An antibody Fv against an RNase III domain-containing protein from Elsinoaceae

A phenylalanine sits in a glycine-rich loop of this target, an RNase III domain-containing protein from the Elsinoaceae fungi. Nearby are the N-terminal helix, a tryptophan and a basic stretch of loop. All structures and binding outcomes here are predictions, untested by experiment.

Target: MNNADQIRQHKVTAIRAMLGQDLDEGYVWEALQMPGSGVFAVHGRRLHKGHRPLAGVGDRVAALLVAGDAYHQNVDVGTTSRLISDRCSNNRLAQVCLAHGLDKHINVNPSHVGPLGQTTTSATVEALIGAAYHSGGLDMARRVMERLGLI

Starting Fv: VH: QVQLVQSGAEVKKPGSSVKVSCKASGGTISDYDISWVRQAPGQGLEWMGWIDPEDGDTNYAQKFQGRVIITADESSNTAYMELNSLKSEDTAVYYCAKLLPFYLRGSVGGLYGSLGIWGQGTMVTVSS VL: DIVLTQTPLSLPVSLGDQASISCRSSQSLVNQLGINFLHWYLQKPGQSPKLLIYKASNRASGVPDRFSGSGSGTDFTLKISRVEAEDLGVYFCSQSLNMFSSTFGAGTKLELK

This is the structural model for those sequences.
Amino acid sequence: MNNADQIRQHKVTAIRAMLGQDLDEGYVWEALQMPGSGVFAVHGRRLHKGHRPLAGVGDRVAALLVAGDAYHQNVDVGTTSRLISDRCSNNRLAQVCLAHGLDKHINVNPSHVGPLGQTTTSATVEALIGAAYHSGGLDMARRVMERLGLI
Amino acid sequence: QVQLVQSGAEVKKPGSSVKVSCKASGGTISDYDISWVRQAPGQGLEWMGWIDPEDGDTNYAQKFQGRVIITADESSNTAYMELNSLKSEDTAVYYCAKLLPFYLRGSVGGLYGSLGIWGQGTMVTVSS
Amino acid sequence: DIVLTQTPLSLPVSLGDQASISCRSSQSLVNQLGINFLHWYLQKPGQSPKLLIYKASNRASGVPDRFSGSGSGTDFTLKISRVEAEDLGVYFCSQSLNMFSSTFGAGTKLELK
């Protein structure tokens, strides 16, 4: 096993230890890819934009789960919108990324200078929620959000 | 076994445009990115840009931004490079090349790789 | 942009000589996974470039073991242990560190004395 595969396995294992051993390793690895990281493909899909398409899935999944809970608790539409904004904002998600040490496992674009910004850290959390959704549906996504304190 | 076959040589006047084709055979054009590289007579290799033929996403070298258009047509299994506003210094052999990703053993992902499969080249001569 | 500087630009040899070609990059070509995105190509007169070495040290399919690549980060070397007539031509290093650009060295012409 080459050094690159060992580093990949280490990062994926660390994320699965934090968020669930049943998370698919491929989707976890995809979720860790900053745009331009050098990882070309996962599951045969090209990653020219890194984790961003997966983050788009995770964003909608997170909003769905928050809205679904609000619906079952008879929360009004305005309050539901505020809950989604508060729990799923880029600022909140970036804080969650750092608080759980998820940022330490991001595969960074070699041209990136300085600390990771809010865009990358928030997208990583969203992409991990998307990875959970693709691994085991809404139930797994909910468990990941609970472990991250988002629900 | 993929081969890339390019269109024939062209002679162009300054100010005109050229469109070079690159057809894949023995495989599918959309399997990996296609890069375009040129070489002026007696000179080295100059990367121009690439395309992902599956979704049409492109990236161009800064020198060619605004003059080059790279496209792909999955139905004809062909990629194209169009260079506009031709000048005499655009006289060169133009190559298409297929990006070969590297896969980690036991991994689910690929890594950006080298240009492993090259077309035969298309000579474009720009003369007044 | 990443600049690759090859030395020498011309390398006269006799058949059977050992040859060594250097490629120096203006920036590190190693990523977080420890992979060096430096490749070597050989172009014979009238032919397309052919991939020789990828990721600094891996021989492409069909490349004889007299070719070896080494180096990491910014300094890379291609060696030919015993030059044969079919090895003559121009050698280019190239980098593919990220998806936004690629560059080539100026080339090293391996030629008979």

Numbering is sequential along each chain. HC and LC mark the antibody's heavy and light chains, and unprefixed residues are the target's. Each variant is compared with the reference, the best design so far.

The first variant combines HC Tyr32→Phe, HC Arg105→Ser and LC Leu33→Phe, in a starting Fv too uncertainly placed to assign contacts. Predicted binding is much stronger, and this becomes the reference. LC Phe33 nestles among Ala4, Ile7, Trp29 and Val39, its backbone hydrogen-bonded to Asn3. HC Ser105 hydrogen-bonds to Asp5, and HC Phe32 grazes Arg46. A phenyl ring plausibly suits that hydrophobic patch, though the credit is shared.

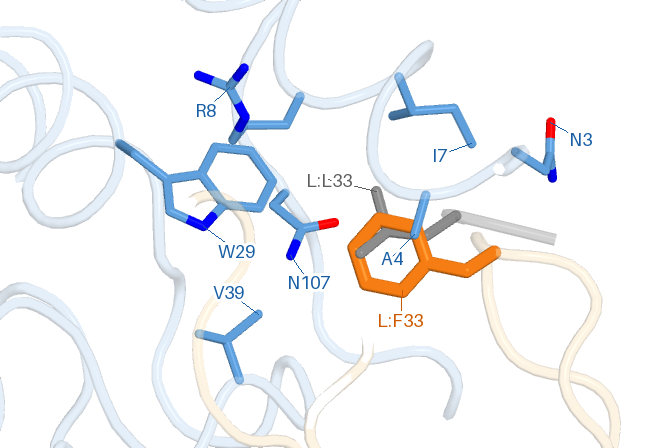
LC Leu33→Phe near Ala4, Ile7, Trp29 and Val39, with the old side chain gray, the new one orange and target residues blue. Throughout, dashed lines are the polar contacts of just the one model drawn; the text goes by what most predictions agree on, which may be fewer bonds.

Next come HC Asp52→Ser, LC Phe33→Trp and LC Phe100→Asn. HC Asp52 pairs with Arg46 and hydrogen-bonds to His48, LC Phe33 occupies the hydrophobic patch, and LC Phe100 rests on Pro35 and Gly36. According to the prediction, the variant is far worse at holding the target, with no reliable placement. Lost charge, lost ring contact and the bulkier indole could each contribute.

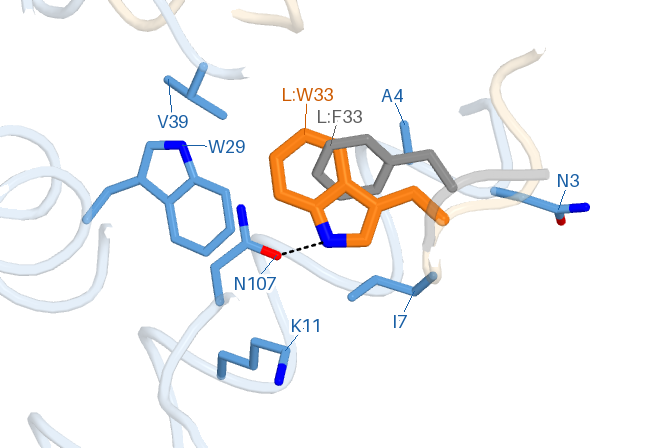
LC Phe33→Trp near Ile7, Lys11, Trp29 and Val39.

HC Leu104→Gln changes a residue brushing Asn2 and Ala4, while LC Phe33→Tyr adds a hydroxyl to the ring beside Trp29. After these substitutions, the Fv likely binds much more loosely, and its position is uncertain. I suspect the hydroxyl is awkward among nonpolar neighbours.

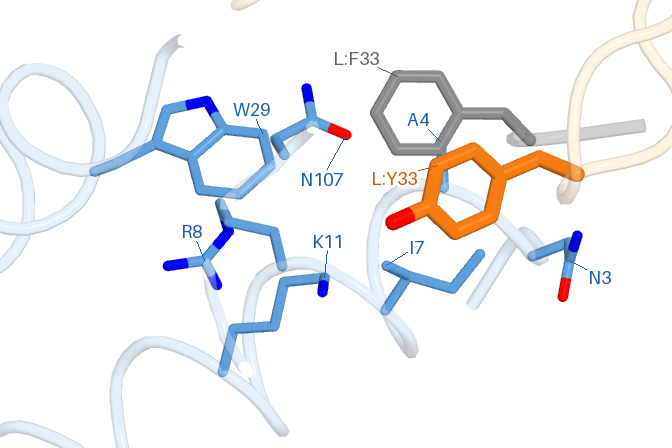
LC Phe33→Tyr, laid onto the earlier design's pose, near Ile7, Lys11 and Trp29.

Another variant carries HC Gly110→Phe, LC Asn31→Leu and LC Asn98→His. HC Gly110 makes backbone hydrogen bonds with Phe40 and Ala41, LC Asn31 lies against Pro110, and LC Asn98 skims Asn109 and Ser111. The computed binding call is a large loss, without a dependable pose. A ring may not fit where the backbones run so close.

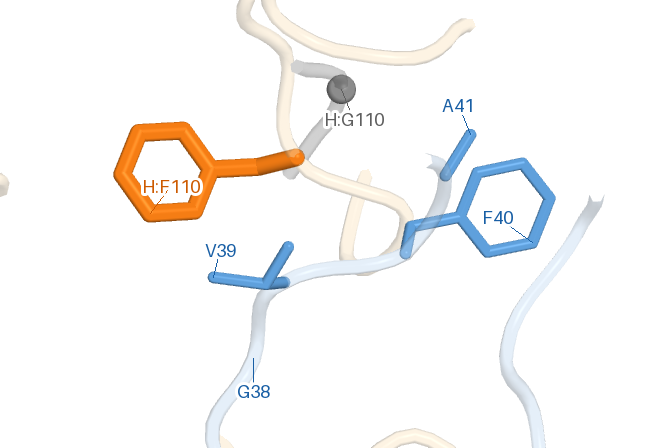
HC Gly110→Phe, laid onto the earlier design's pose, near Val39, Phe40 and Ala41.

HC Asp31→Tyr, HC Pro101→Trp and HC Val108→Trp all introduce aromatics. The HC Asp31 backbone bonds to Arg46, HC Pro101 leans on Phe40, and HC Val108 contacts Ala4, Asp5 and Arg8 while its backbone bonds to Trp29. Modelled binding is much weaker, and no clear complex emerges. The indoles probably crowd CDR-H3.

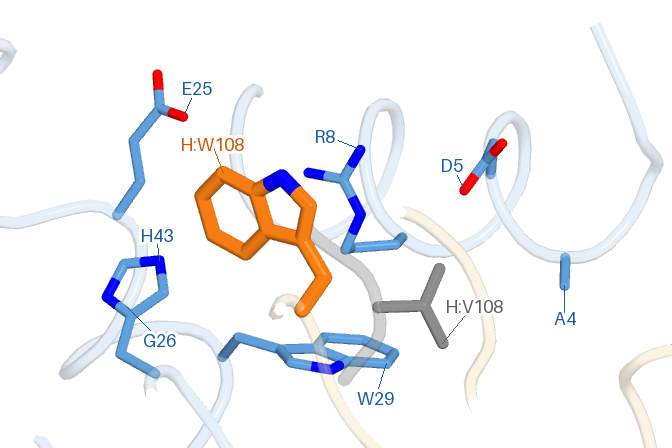
HC Val108→Trp near Ala4, Asp5, Arg8 and Trp29.

HC Gly110→Ile and HC Tyr112→Gln come with LC Phe33→Leu in the hydrophobic patch. Both HC residues pair with the target loop's backbone, HC Tyr112 doing so at Gly38 while covering Phe40. The prediction makes this Fv worse at holding the target. HC Ile110 only skims the loop, HC Gln112 makes no lasting contact, and LC Leu33 keeps Ala4, Ile7 and Trp29 but misses Val39. Despite new LC contacts elsewhere, CDR-H3 appears to loosen its grip.

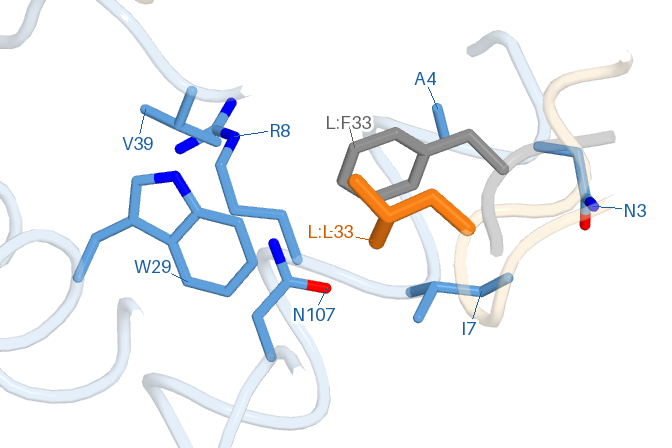
LC Phe33→Leu near Ala4, Ile7, Trp29 and Val39.

LC Phe33→Leu returns with HC Leu99→Gly and LC Phe37→Tyr. HC Leu99 touches Phe40, whereas LC Phe37 has no persistent target contact. The Fv likely binds far more loosely and cannot be placed with confidence. Since leucine at LC 33 allowed a pose before, stripping a side chain from beside Phe40 is a reasonable suspect.

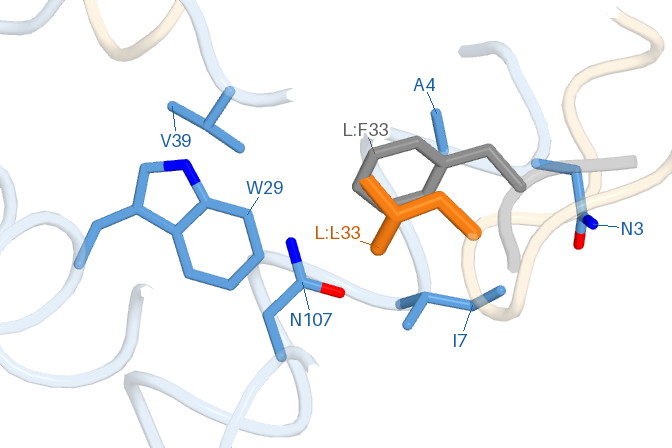
LC Phe33→Leu near Asn3, Ile7, Trp29 and Val39.

HC Asp33→Ser accompanies LC Phe33→Trp at the patch. The aspartate forms a salt bridge with Arg46, hydrogen-bonds to His48 and touches Phe40. The predicted call is a large loss, with the pose unresolved. Again an acid is removed as the indole arrives, so their effects cannot be separated.

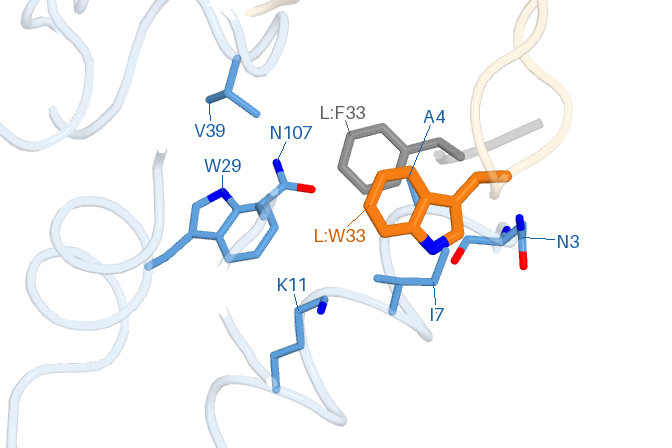
LC Phe33→Trp, laid onto the earlier design's pose, near Ile7, Trp29 and Val39.

Then come HC Val108→Thr, HC Tyr112→His and LC Gln32→Asp. The valine meets the N-terminal helix, the tyrosine covers Phe40, and the glutamine hydrogen-bonds to Asn107 and the Ser37 backbone. Expected binding is much weaker, and the docking is indeterminate. Polarity may weaken the HC packing, and aspartate lacks glutamine's reach and donor group.

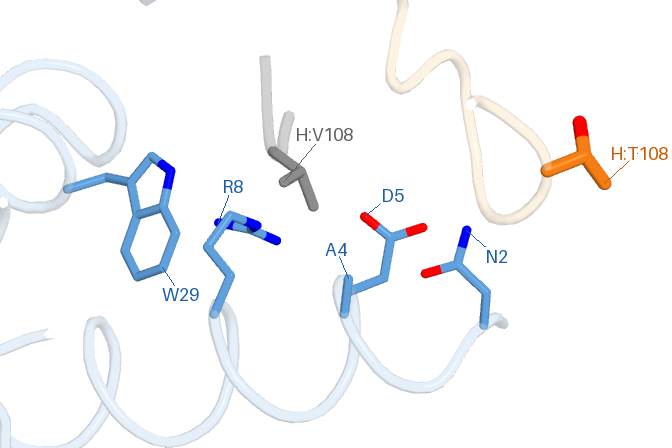
HC Val108→Thr, laid onto the earlier design's pose, near Ala4, Asp5, Arg8 and Trp29.

HC Ser107→Tyr, LC Phe33→Tyr and LC Phe100→Tyr alter residues facing Arg8, the hydrophobic patch and the Pro35–Gly36 turn, respectively. According to the prediction, the Fv holds the target far less well, with no trustworthy arrangement. The hydroxyl at LC 33 is again a candidate, as is bulk beside Arg8.

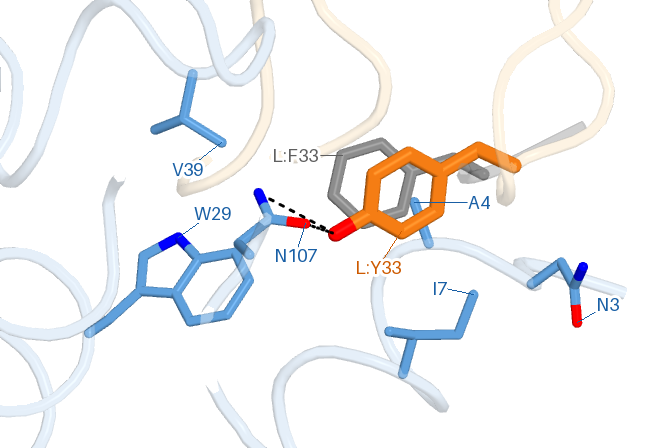
LC Phe33→Tyr near Ala4, Ile7, Trp29 and Val39.

LC Phe100→Tyr, at that same turn, is now paired with LC Ser102→Ile, where the serine makes no regular target contact. The Fv likely binds much tighter and becomes the reference. LC Tyr100 keeps its contact with Pro35 and Gly36 and adds hydrogen bonds to the backbones of Gly36 and His48, while LC Ile102 stays clear. Those bonds probably help, though an indirect effect of the isoleucine remains possible. The preceding variant's loss thus likely came from its other tyrosines.

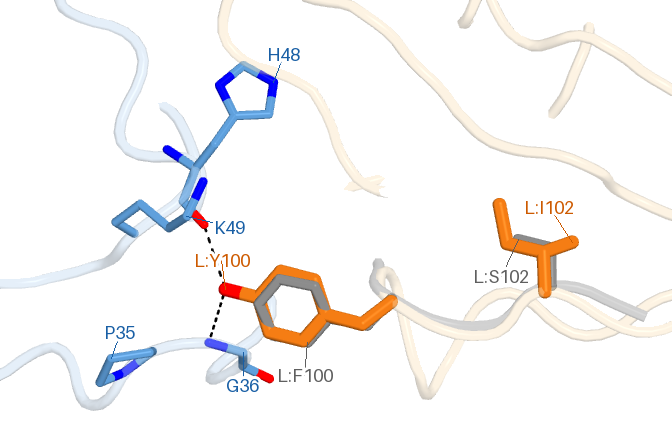
LC Phe100→Tyr and LC Ser102→Ile, with Pro35, Gly36, His48 and Lys49.

HC Phe32→Leu and HC Gly109→Gln change residues in glancing contact with Arg46 and Ala41, and LC Phe33→Pro changes the patch residue. The modelled call is a large loss, with no settled pose. Proline removes the aromatic ring and the backbone NH, and may distort CDR-L1.

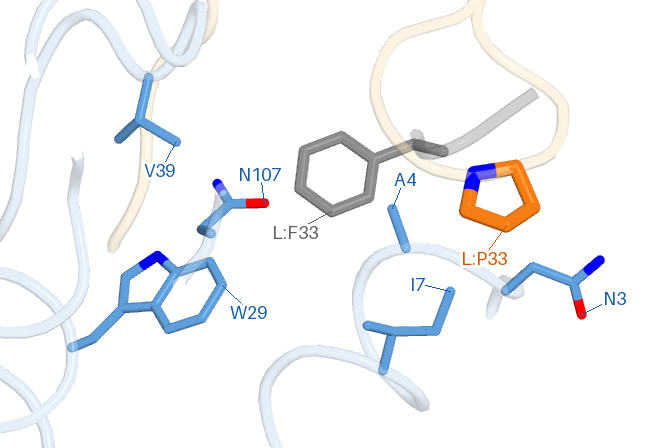
LC Phe33→Pro near Asn3, Ile7, Trp29 and Val39.

HC Ser107→Glu, HC Gly110→Val and HC Tyr112→Phe all lie in CDR-H3. The serine touches Arg8 and bonds through its backbone to Asp5, and the other two pair with the Phe40 loop. Predicted binding is stronger, giving a new reference. These contacts persist, and HC Val110 adds packing against Phe40 and Ala41. Valine may fit where isoleucine and phenylalanine seemed too large, though none was tried alone. HC Glu107 shows no salt bridge to Arg8.

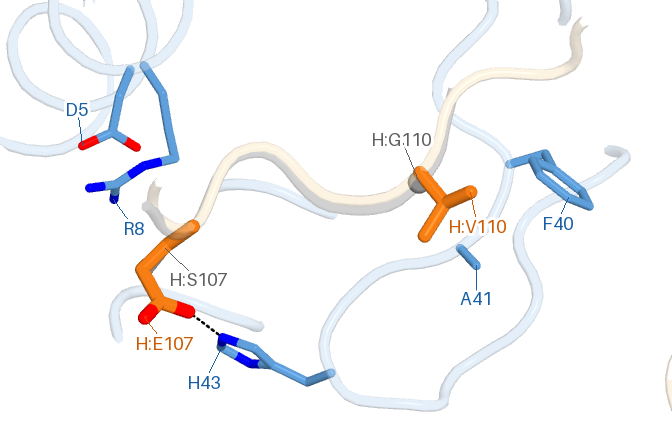
HC Gly110→Val and HC Ser107→Glu near Asp5, Arg8, Phe40 and Ala41.

HC Leu99→Ile and HC Leu111→Phe replace leucines touching Phe40 and Val39, respectively. The prediction makes the Fv far worse at holding the target. HC Phe111 reaches Gly38 and Val39, but HC Ile99 loses Phe40, and the hydrogen bonds from HC Glu107 to Asp5 and LC Gln32 to Ser37 disappear. New salt bridges to Arg8 and Arg46 do not compensate, which suggests that fit matters more here than added charge pairs.

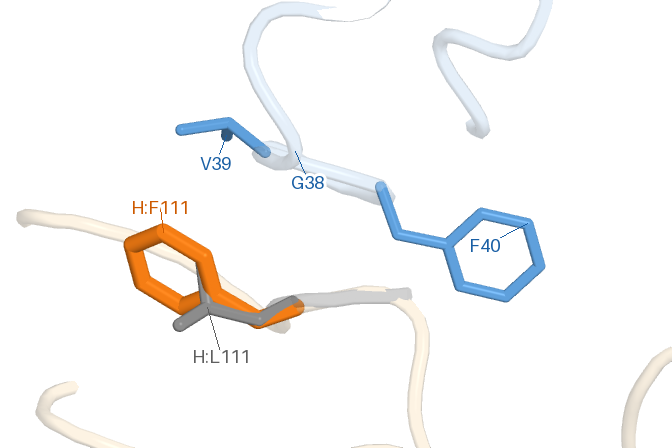
HC Leu111→Phe near Gly38, Val39 and Phe40.

The best design is therefore the reference that introduced HC Val110. It carries HC Phe32, Ser105, Glu107, Val110 and Phe112 with LC Phe33, Tyr100 and Ile102, and has a confidently modelled interface and far better predicted binding than the start.

Final Fv: VH: QVQLVQSGAEVKKPGSSVKVSCKASGGTISDFDISWVRQAPGQGLEWMGWIDPEDGDTNYAQKFQGRVIITADESSNTAYMELNSLKSEDTAVYYCAKLLPFYLSGEVGVLFGSLGIWGQGTMVTVSS VL: DIVLTQTPLSLPVSLGDQASISCRSSQSLVNQFGINFLHWYLQKPGQSPKLLIYKASNRASGVPDRFSGSGSGTDFTLKISRVEAEDLGVYFCSQSLNMYSITFGAGTKLELK

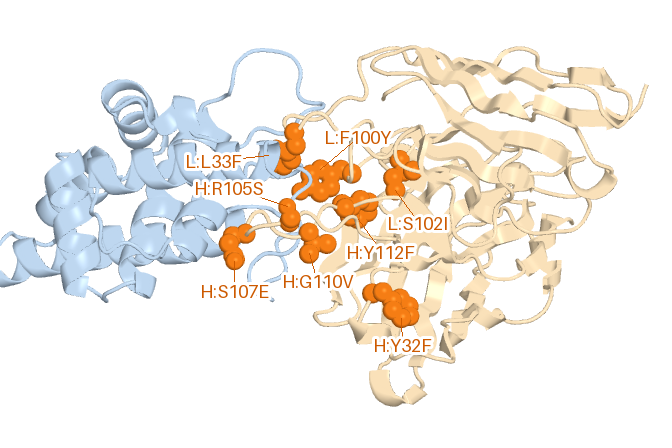
The final complex, with the target pale blue, the binder pale orange and side chains that differ from the start as orange spheres.

For this target, the predictions favor a CDR-H3 that pairs with the backbone of Gly38, Phe40 and Ala41 and surrounds Phe40 with HC Leu99, Pro101, Val110 and an aromatic at HC 112. They favor HC Val108 against the N-terminal helix, phenylalanine at LC 33 beside Trp29, glutamine at LC 32 and tyrosine at LC 100. Acids at HC 33, 52, 54 and 57 complement Arg46, His48 and Lys49. With the caveat that substitutions always came in groups, they argue against replacing LC Phe33, removing the acids at HC 33 or 52, changing HC Leu99, and putting bulky rings or polar groups in place of the compact hydrophobic residues of CDR-H3.